Shaping a nanobody against a DUF86 domain-containing protein

An aspartate sits amid nonpolar side chains on a helical face of our target, a DUF86 domain-containing protein from the Patescibacteria group, and there it meets the backbone of a nanobody loop. All the structures and changes in binding that follow come from computation, not from measurement.

Target sequence: MKKDVFVFFEHILDSIEKVEQYLAGKKKDEFVSSDILQDALVRRLEIIGEATRNIPESARIRYPNVPWQDISDMRNKLIHEYFIVDLDVVWNVIETDLPVLKRQILEILRAERTT

Starting nanobody: QVQLVESGGGLVQAGGSLRLSCVVSGSDFDYLYLGWYRQAPGKQRELVAAIPGLFATEYVDSVKGRFTISKDNAKKTVYLQMNSLKPEDTADYFCNLGKTRRSEESVWGQGTQVTVSS

Numbering runs sequentially along each chain, with no antibody scheme. The aspartate is the target's Asp97, which takes hydrogen bonds from the binder's CDR2 backbone at Leu54, Phe55 and Ala56. Every substitution is in the binder, and each mutant is built on and compared with the reference, the best design so far.

1. Problem: In CDR2, Pro52 rests on the target's Thr96 and hydrogen-bonds through its backbone to Asn92. Phe55 lies against the target's Pro67, Ile71, Asp97 and Val100. Does Pro52Met + Phe55Val gain or lose affinity? Solution: It is predicted to lose affinity, and the reference stays. The mutant cannot be placed reliably on the target. Valine may be too small to fill the ring's space, but the methionine could also be responsible.

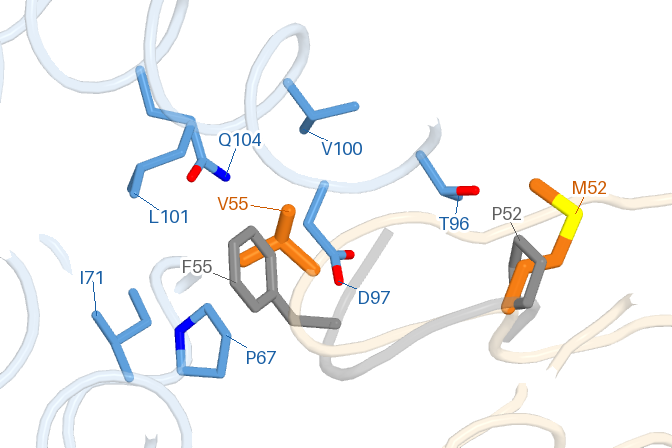
Pro52Met + Phe55Val near the target's Pro67, Ile71, Thr96 and Asp97, with old side chains gray, new ones orange and target residues blue. Throughout, dashed lines are the polar contacts of just the one model drawn; some don't hold up in repeat predictions, and the text doesn't count them.

2. Problem: Lys99, in CDR3, has no lasting contact with the target. What is the binding verdict on Lys99Arg? Solution: Indifferent, with no real change predicted, so lysine stays. The arginine does form a salt bridge with the target's Asp86, but an exposed ion pair may earn little more than it costs in lost hydration.

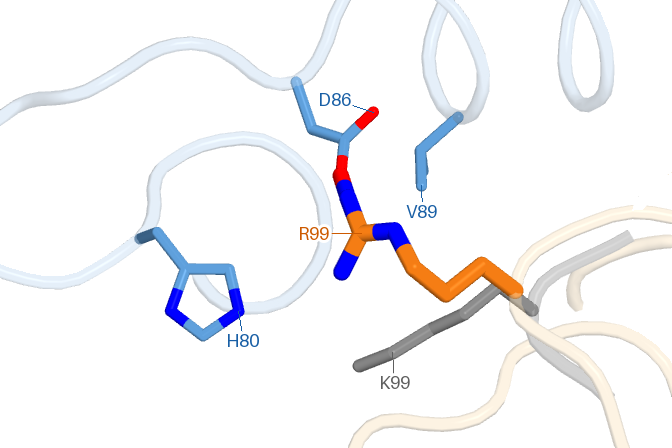
Lys99Arg near the target's His80, Asp86 and Val89.

3. Problem: Leu54 nestles against the target's Met74, Lys77, Val93 and Asp97, while Phe55 covers the neighbouring patch around Ile71. Should we expect Leu54Lys + Phe55Asn to leave binding intact or change it? Solution: The prediction is a large change for the worse, and the pair is dropped. No dependable binding mode emerges. Charged and polar groups probably suit this largely greasy surface poorly, though we cannot divide the blame.

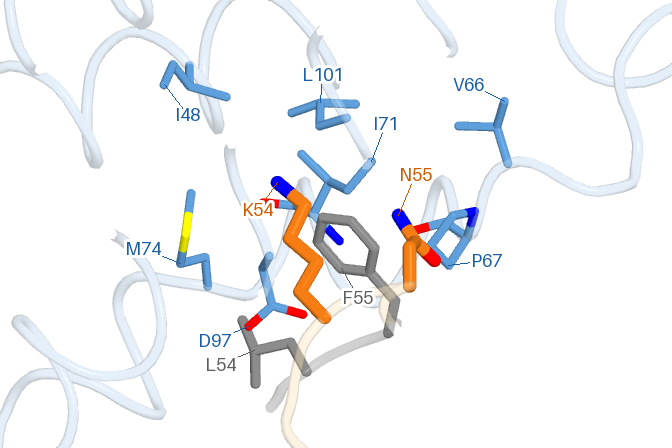
Leu54Lys + Phe55Asn, laid onto the earlier design's pose, near the target's Pro67, Ile71, Met74 and Asp97.

4. Problem: Ala56 touches the target's Thr96, Asp97 and Val100. True or false: Ala56Arg binds less tightly than the reference. Solution: True, and by a wide predicted margin, so alanine stays. The mutant's position on the target is uncertain. Arginine might pair with an aspartate elsewhere, but here its bulk probably disturbs the close approach of the backbone to Asp97.

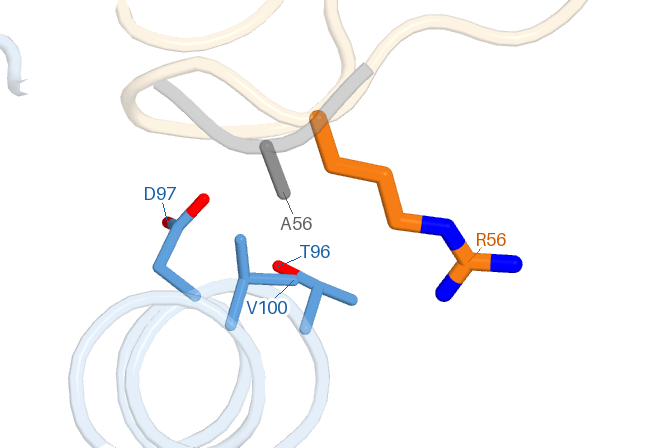
Ala56Arg beside the target's Thr96, Asp97 and Val100.

5. Problem: Leu54 lies among the target's Met74, Lys77, Val93 and Asp97. Can Leu54Arg alone be regarded as beneficial? Solution: No, it is predicted to be highly detrimental and is discarded. There is no trustworthy complex to inspect. A likely reason is that it puts a charge against methionine and valine, close to the target's already positive Lys77.

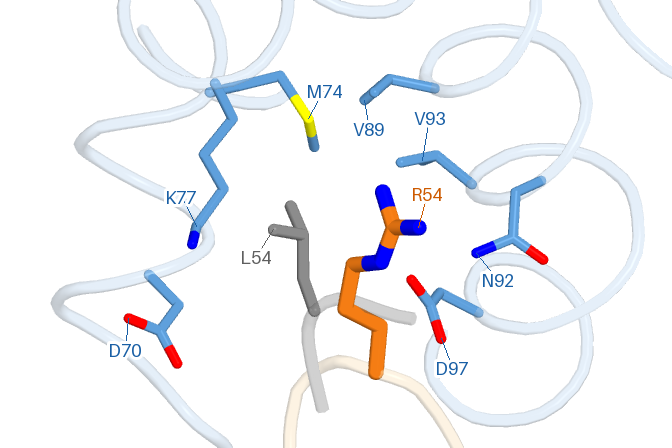
Leu54Arg near the target's Met74, Lys77, Val93 and Asp97.

6. Problem: The ring of Phe55 contacts the target's Pro67, Ile71, Asp97 and Val100. Is Phe55Trp worth making? Solution: Probably, yes. A gain in binding is predicted, and this becomes the reference. Tryptophan no longer touches Val100 but reaches the target's Asp70, Met74 and Leu101. It keeps the backbone bond to Asp97 and adds a hydrogen bond to that residue's own backbone. The broader ring, with its NH donor, seems to fill the hollow better, although the binder's Thr100 loses touch with the target's Asp88.

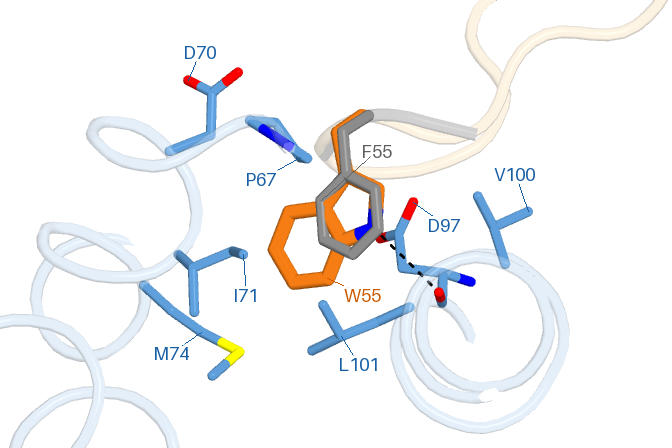
Phe55Trp among the target's Pro67, Asp70, Ile71, Met74, Asp97 and Leu101.

7. Problem: With Trp55 next door, Leu54 rests on the target's Met74, Lys77 and Val93, its backbone bonded to Asp97. Does Leu54Arg gain or lose affinity in this setting? Solution: It loses a great deal of predicted affinity, and leucine stays. Again no convincing arrangement is found. The tryptophan apparently cannot make up for a charge in this nonpolar spot.

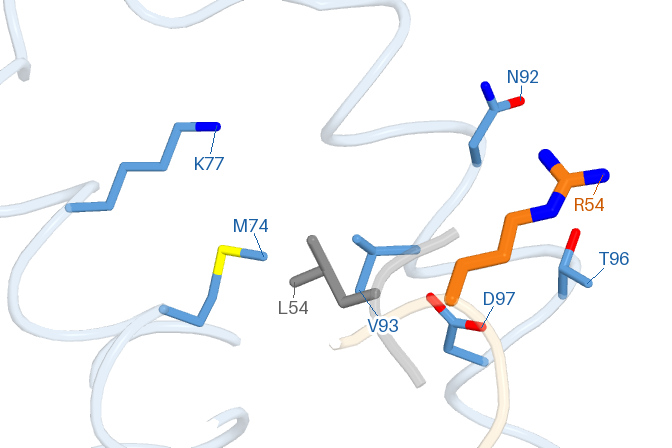
Leu54Arg near the target's Met74, Lys77, Val93 and Asp97.

8. Problem: Pro52 contacts the target's Asn92 and Thr96, while Arg102 in CDR3 has no regular partner. What is the verdict on Pro52Ile + Arg102Trp? Solution: Favorable, with stronger binding predicted, and both are carried forward. Ile52 preserves the proline's contacts, and Trp102 settles against the target's Trp91, Asn92 and Glu95. The binder's Ala56 and Arg101 also pick up contact with Thr96. The added aromatic surface is a plausible cause, but neither substitution is tested alone.

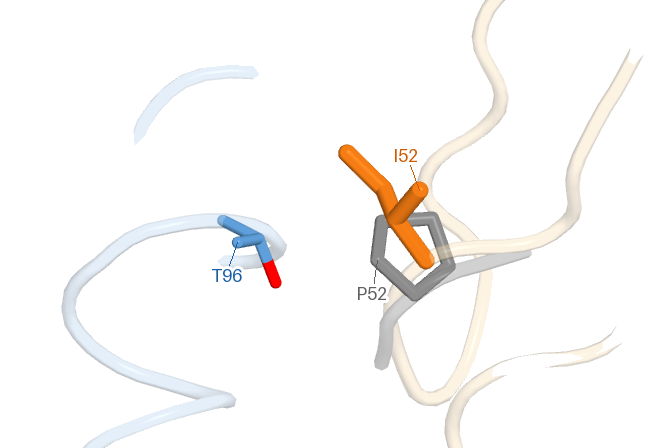
Pro52Ile beside the target's Thr96.

9. Problem: Gly53, in CDR2, only grazes the target's Asn92, Thr96 and Asp97, and Arg101 leans on Thr96. Will Gly53Arg + Arg101Thr leave binding intact or change it? Solution: Change it, much for the worse by prediction, so neither is kept. The model cannot settle on a complex. Crowding at position 53 and loss of the long side chain at 101 are both possible causes.

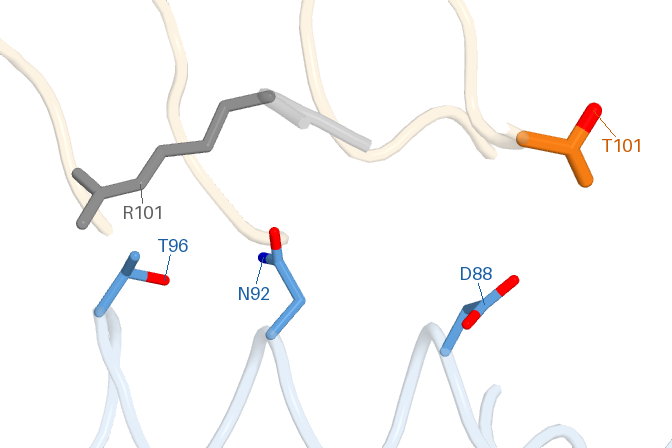
Arg101Thr, laid onto the earlier design's pose, near the target's Asp88, Asn92 and Thr96.

10. Problem: Gly53 skims the target's Asn92, Thr96 and Asp97. True or false: Gly53Lys binds less tightly than the reference. Solution: True, far less tightly in the prediction, and glycine stays. No reliable docking results. The glycine's light contact may reflect a gap too narrow for a side chain, or the loop may need a backbone shape that glycine adopts most easily.

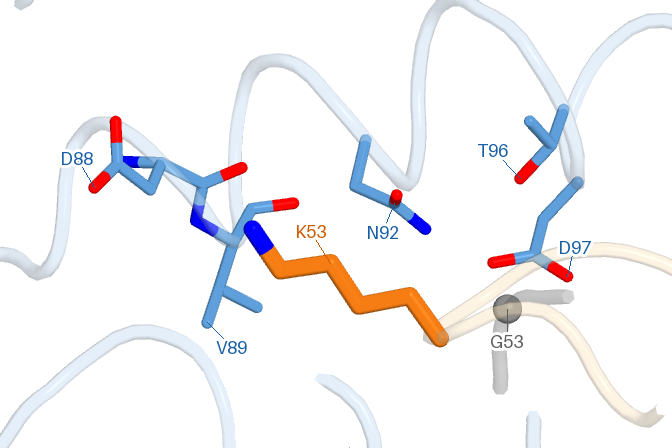
Gly53Lys, laid onto the earlier design's pose, near the target's Asn92, Thr96 and Asp97.

11. Problem: Take the same Gly53, just brushing the target near Asp97. Is Gly53Arg beneficial when Arg101 is left in place? Solution: No, it is predicted to be severely detrimental and is set aside. The binding mode is again unresolved. This substitution is thus enough to account for the loss in mutant 9, which tells us little about Arg101Thr.

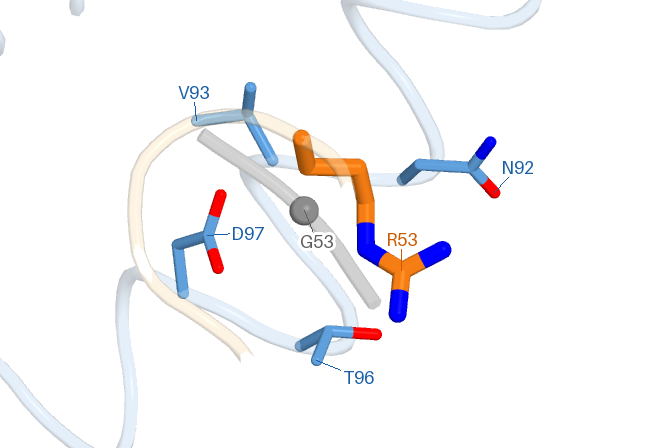
Gly53Arg near the target's Asn92, Val93, Thr96 and Asp97.

12. Problem: Asp30, in CDR1, makes no consistent contact with the target. Is Asp30Gln worth it? Solution: Not for binding, as no change is expected, and the reference stands. Glutamine finds no partner either. Elsewhere the binder's Lys99 pairs with the target's Asp86, and the Arg101 backbone bonds to the target's Asn92, without evident benefit.

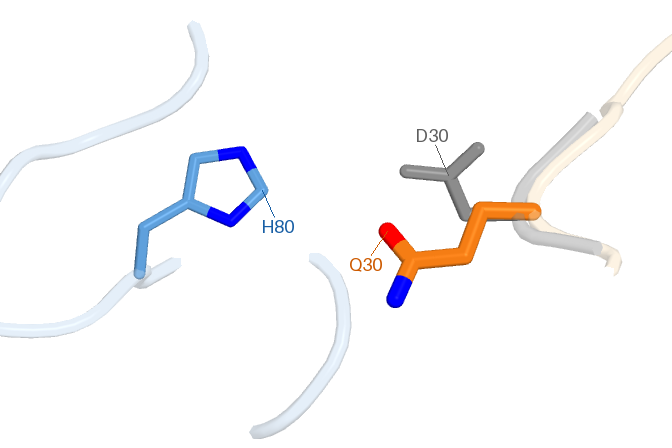
Asp30Gln, with the target's His80.

13. Problem: Asp30 still has no settled partner on the target. Does the smaller Asp30Ser gain or lose affinity? Solution: Neither. Predicted affinity is about the same, and aspartate stays. Serine also remains unengaged, and the same Lys99 and Arg101 contacts appear. Position 30 seems to lie outside the working interface.

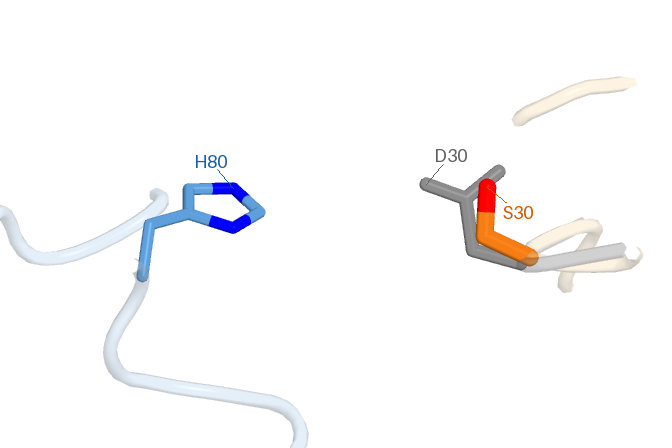
Asp30Ser, with the target's His80.

14. Problem: In the reference, neither Gly98 nor Lys99 of CDR3 holds on to the target. What is the verdict on Gly98Lys + Lys99Arg? Solution: Favorable. Binding is predicted to strengthen, and the pair enters the reference. Arg99 forms a salt bridge with the target's Asp86, Lys98 finds no partner, and Ile52 loses its backbone bond to the target's Asn92. Lys99Arg alone was neutral on an earlier background, so the bridge is an incomplete explanation. Lys98 might stiffen the loop or add useful charge, but the contacts do not show this.

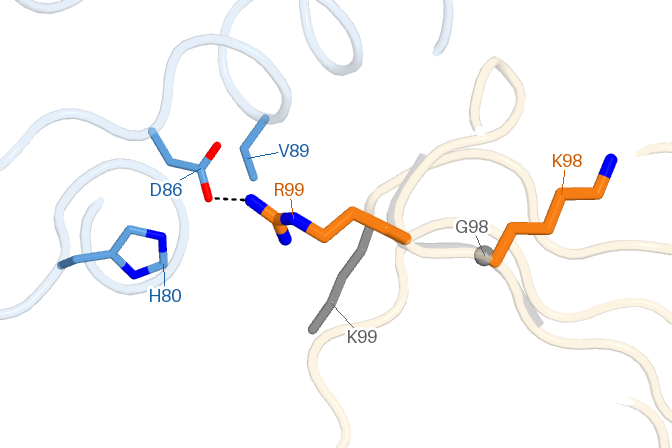
Gly98Lys + Lys99Arg near the target's His80, Asp86 and Val89.

15. Problem: Gly53 lightly meets the target's Asn92, Thr96 and Asp97. Should the uncharged Gly53Tyr leave binding intact or change it? Solution: A large change for the worse is predicted, and glycine is retained. Tyrosine does lie against Asn92 and Thr96, and Leu54 gains contact with Asp97. However, the binder's Leu32, Arg101 and Trp102 lose their contacts with the target's Asn92, Thr96 and Trp91, respectively. The ring may wedge the partners apart, suggesting that bulk, whatever its charge, is the trouble here.

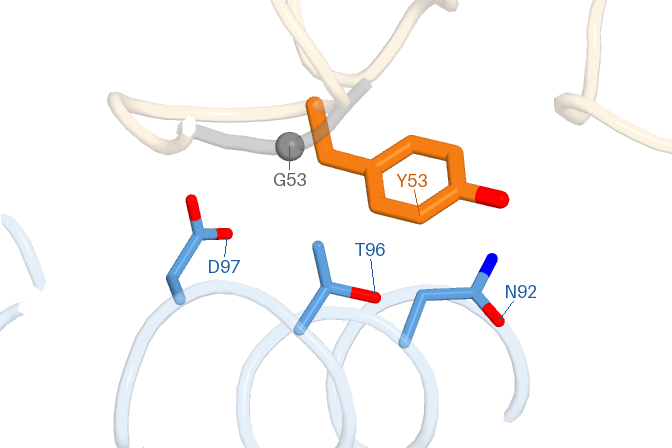
Gly53Tyr beside the target's Asn92, Thr96 and Asp97.

16. Problem: Leu32, in CDR1, sits against the target's Val89 and Asn92. True or false: Leu32Asn binds less tightly than the reference. Solution: False. It is predicted to bind more tightly and becomes the reference. Asparagine only brushes the target's Lys77, Val89 and Asn92, so its own contacts hardly explain the gain. Elsewhere Ile52 regains its bond to Asn92, Leu54 touches Asp97, and framework Lys71 pairs with the target's Asp70, while Trp102 leaves Glu95. Perhaps the smaller polar residue lets CDR2 seat better.

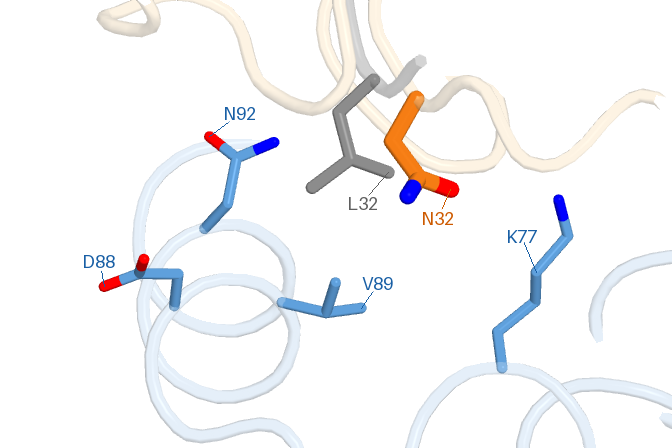
Leu32Asn near the target's Lys77, Asp88, Val89 and Asn92.

17. Problem: Asn32 grazes the target's Lys77, Val89 and Asn92. Arg101 now lies along the target's Asn92 and Thr96, with a hydrogen bond to Asn92 and a salt bridge to Glu95. Can Asn32Gly + Arg101Tyr be regarded as beneficial? Solution: No, the pair is strongly detrimental in the prediction and is dropped. Neither new residue engages the target. The binder's Tyr31 reaches the target's His80, but Leu54 slips from Asp97, Arg99 from Asp86 and Trp102 from Asn92. Losing the arginine's polar network is a likely cause, though the glycine may contribute.

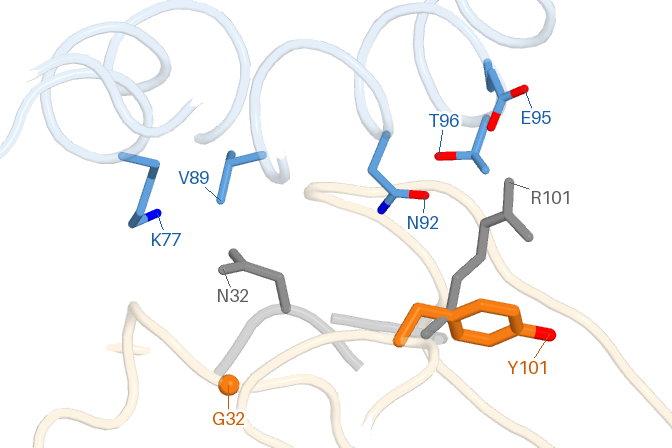
Asn32Gly + Arg101Tyr near the target's Val89, Asn92, Glu95 and Thr96.

18. Problem: Gly53 passes close to the target's Asn92, Thr96 and Asp97, and Leu54 fits against Met74, Lys77, Val93 and Asp97. Is Gly53Arg + Leu54Asn worth it? Solution: Probably not. Binding is predicted to fall steeply, and the reference stays. No credible complex is obtained. Gly53Arg alone already did comparable harm, so the effect of asparagine cannot be read separately.

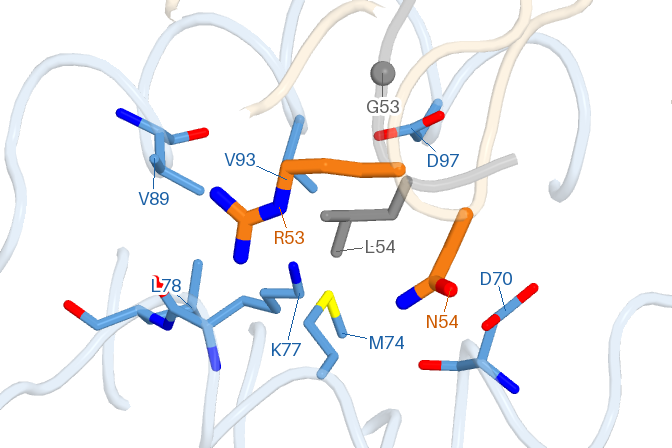
Gly53Arg + Leu54Asn, laid onto the earlier design's pose, near the target's Met74, Lys77, Val93 and Asp97.

The best design overall is mutant 16, carrying Leu32Asn + Pro52Ile + Phe55Trp + Gly98Lys + Lys99Arg + Arg102Trp. Its interface is modelled with confidence, and it is predicted to bind far better than the start.

Final nanobody: QVQLVESGGGLVQAGGSLRLSCVVSGSDFDYNYLGWYRQAPGKQRELVAAIIGLWATEYVDSVKGRFTISKDNAKKTVYLQMNSLKPEDTADYFCNLKRTRWSEESVWGQGTQVTVSS

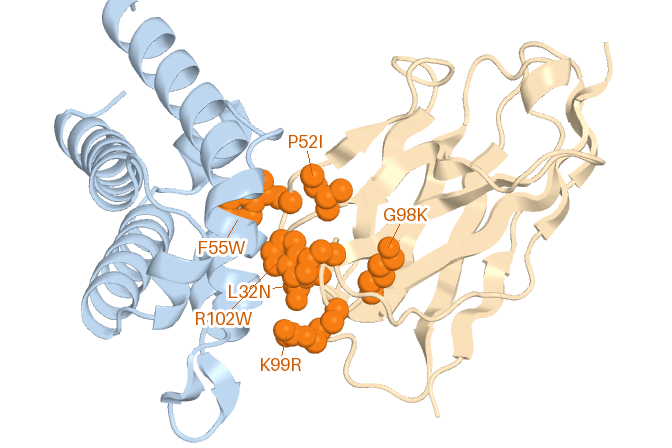
The whole final complex, with the target pale blue, the binder pale orange and side chains that differ from the start as orange spheres.

What does this target want? The predictions favor a CDR2 whose backbone at positions 54 to 56 hydrogen-bonds to the target's Asp97. They favor glycine at 53, a nonpolar leucine at 54 against the target's Met74 and Val93, tryptophan at 55 in the hollow lined by Pro67, Ile71 and Leu101, and a small alanine at 56. Isoleucine at 52 fits against the target's Thr96, and asparagine is preferred to leucine at 32.

Around that core, the favored design sets positive side chains against the target's acids: Lys71 with Asp70, Arg99 with Asp86 and Asp88, and Arg101 with Glu95. The binder's Trp102 finishes against the target's Asp88 and Asn92, though its benefit, like that of Lys98, is seen only in combination. The predictions argue against bulk at 53, arginine at 54 or 56, and placing a positive charge in the close-fitting CDR2 core simply because an aspartate is nearby.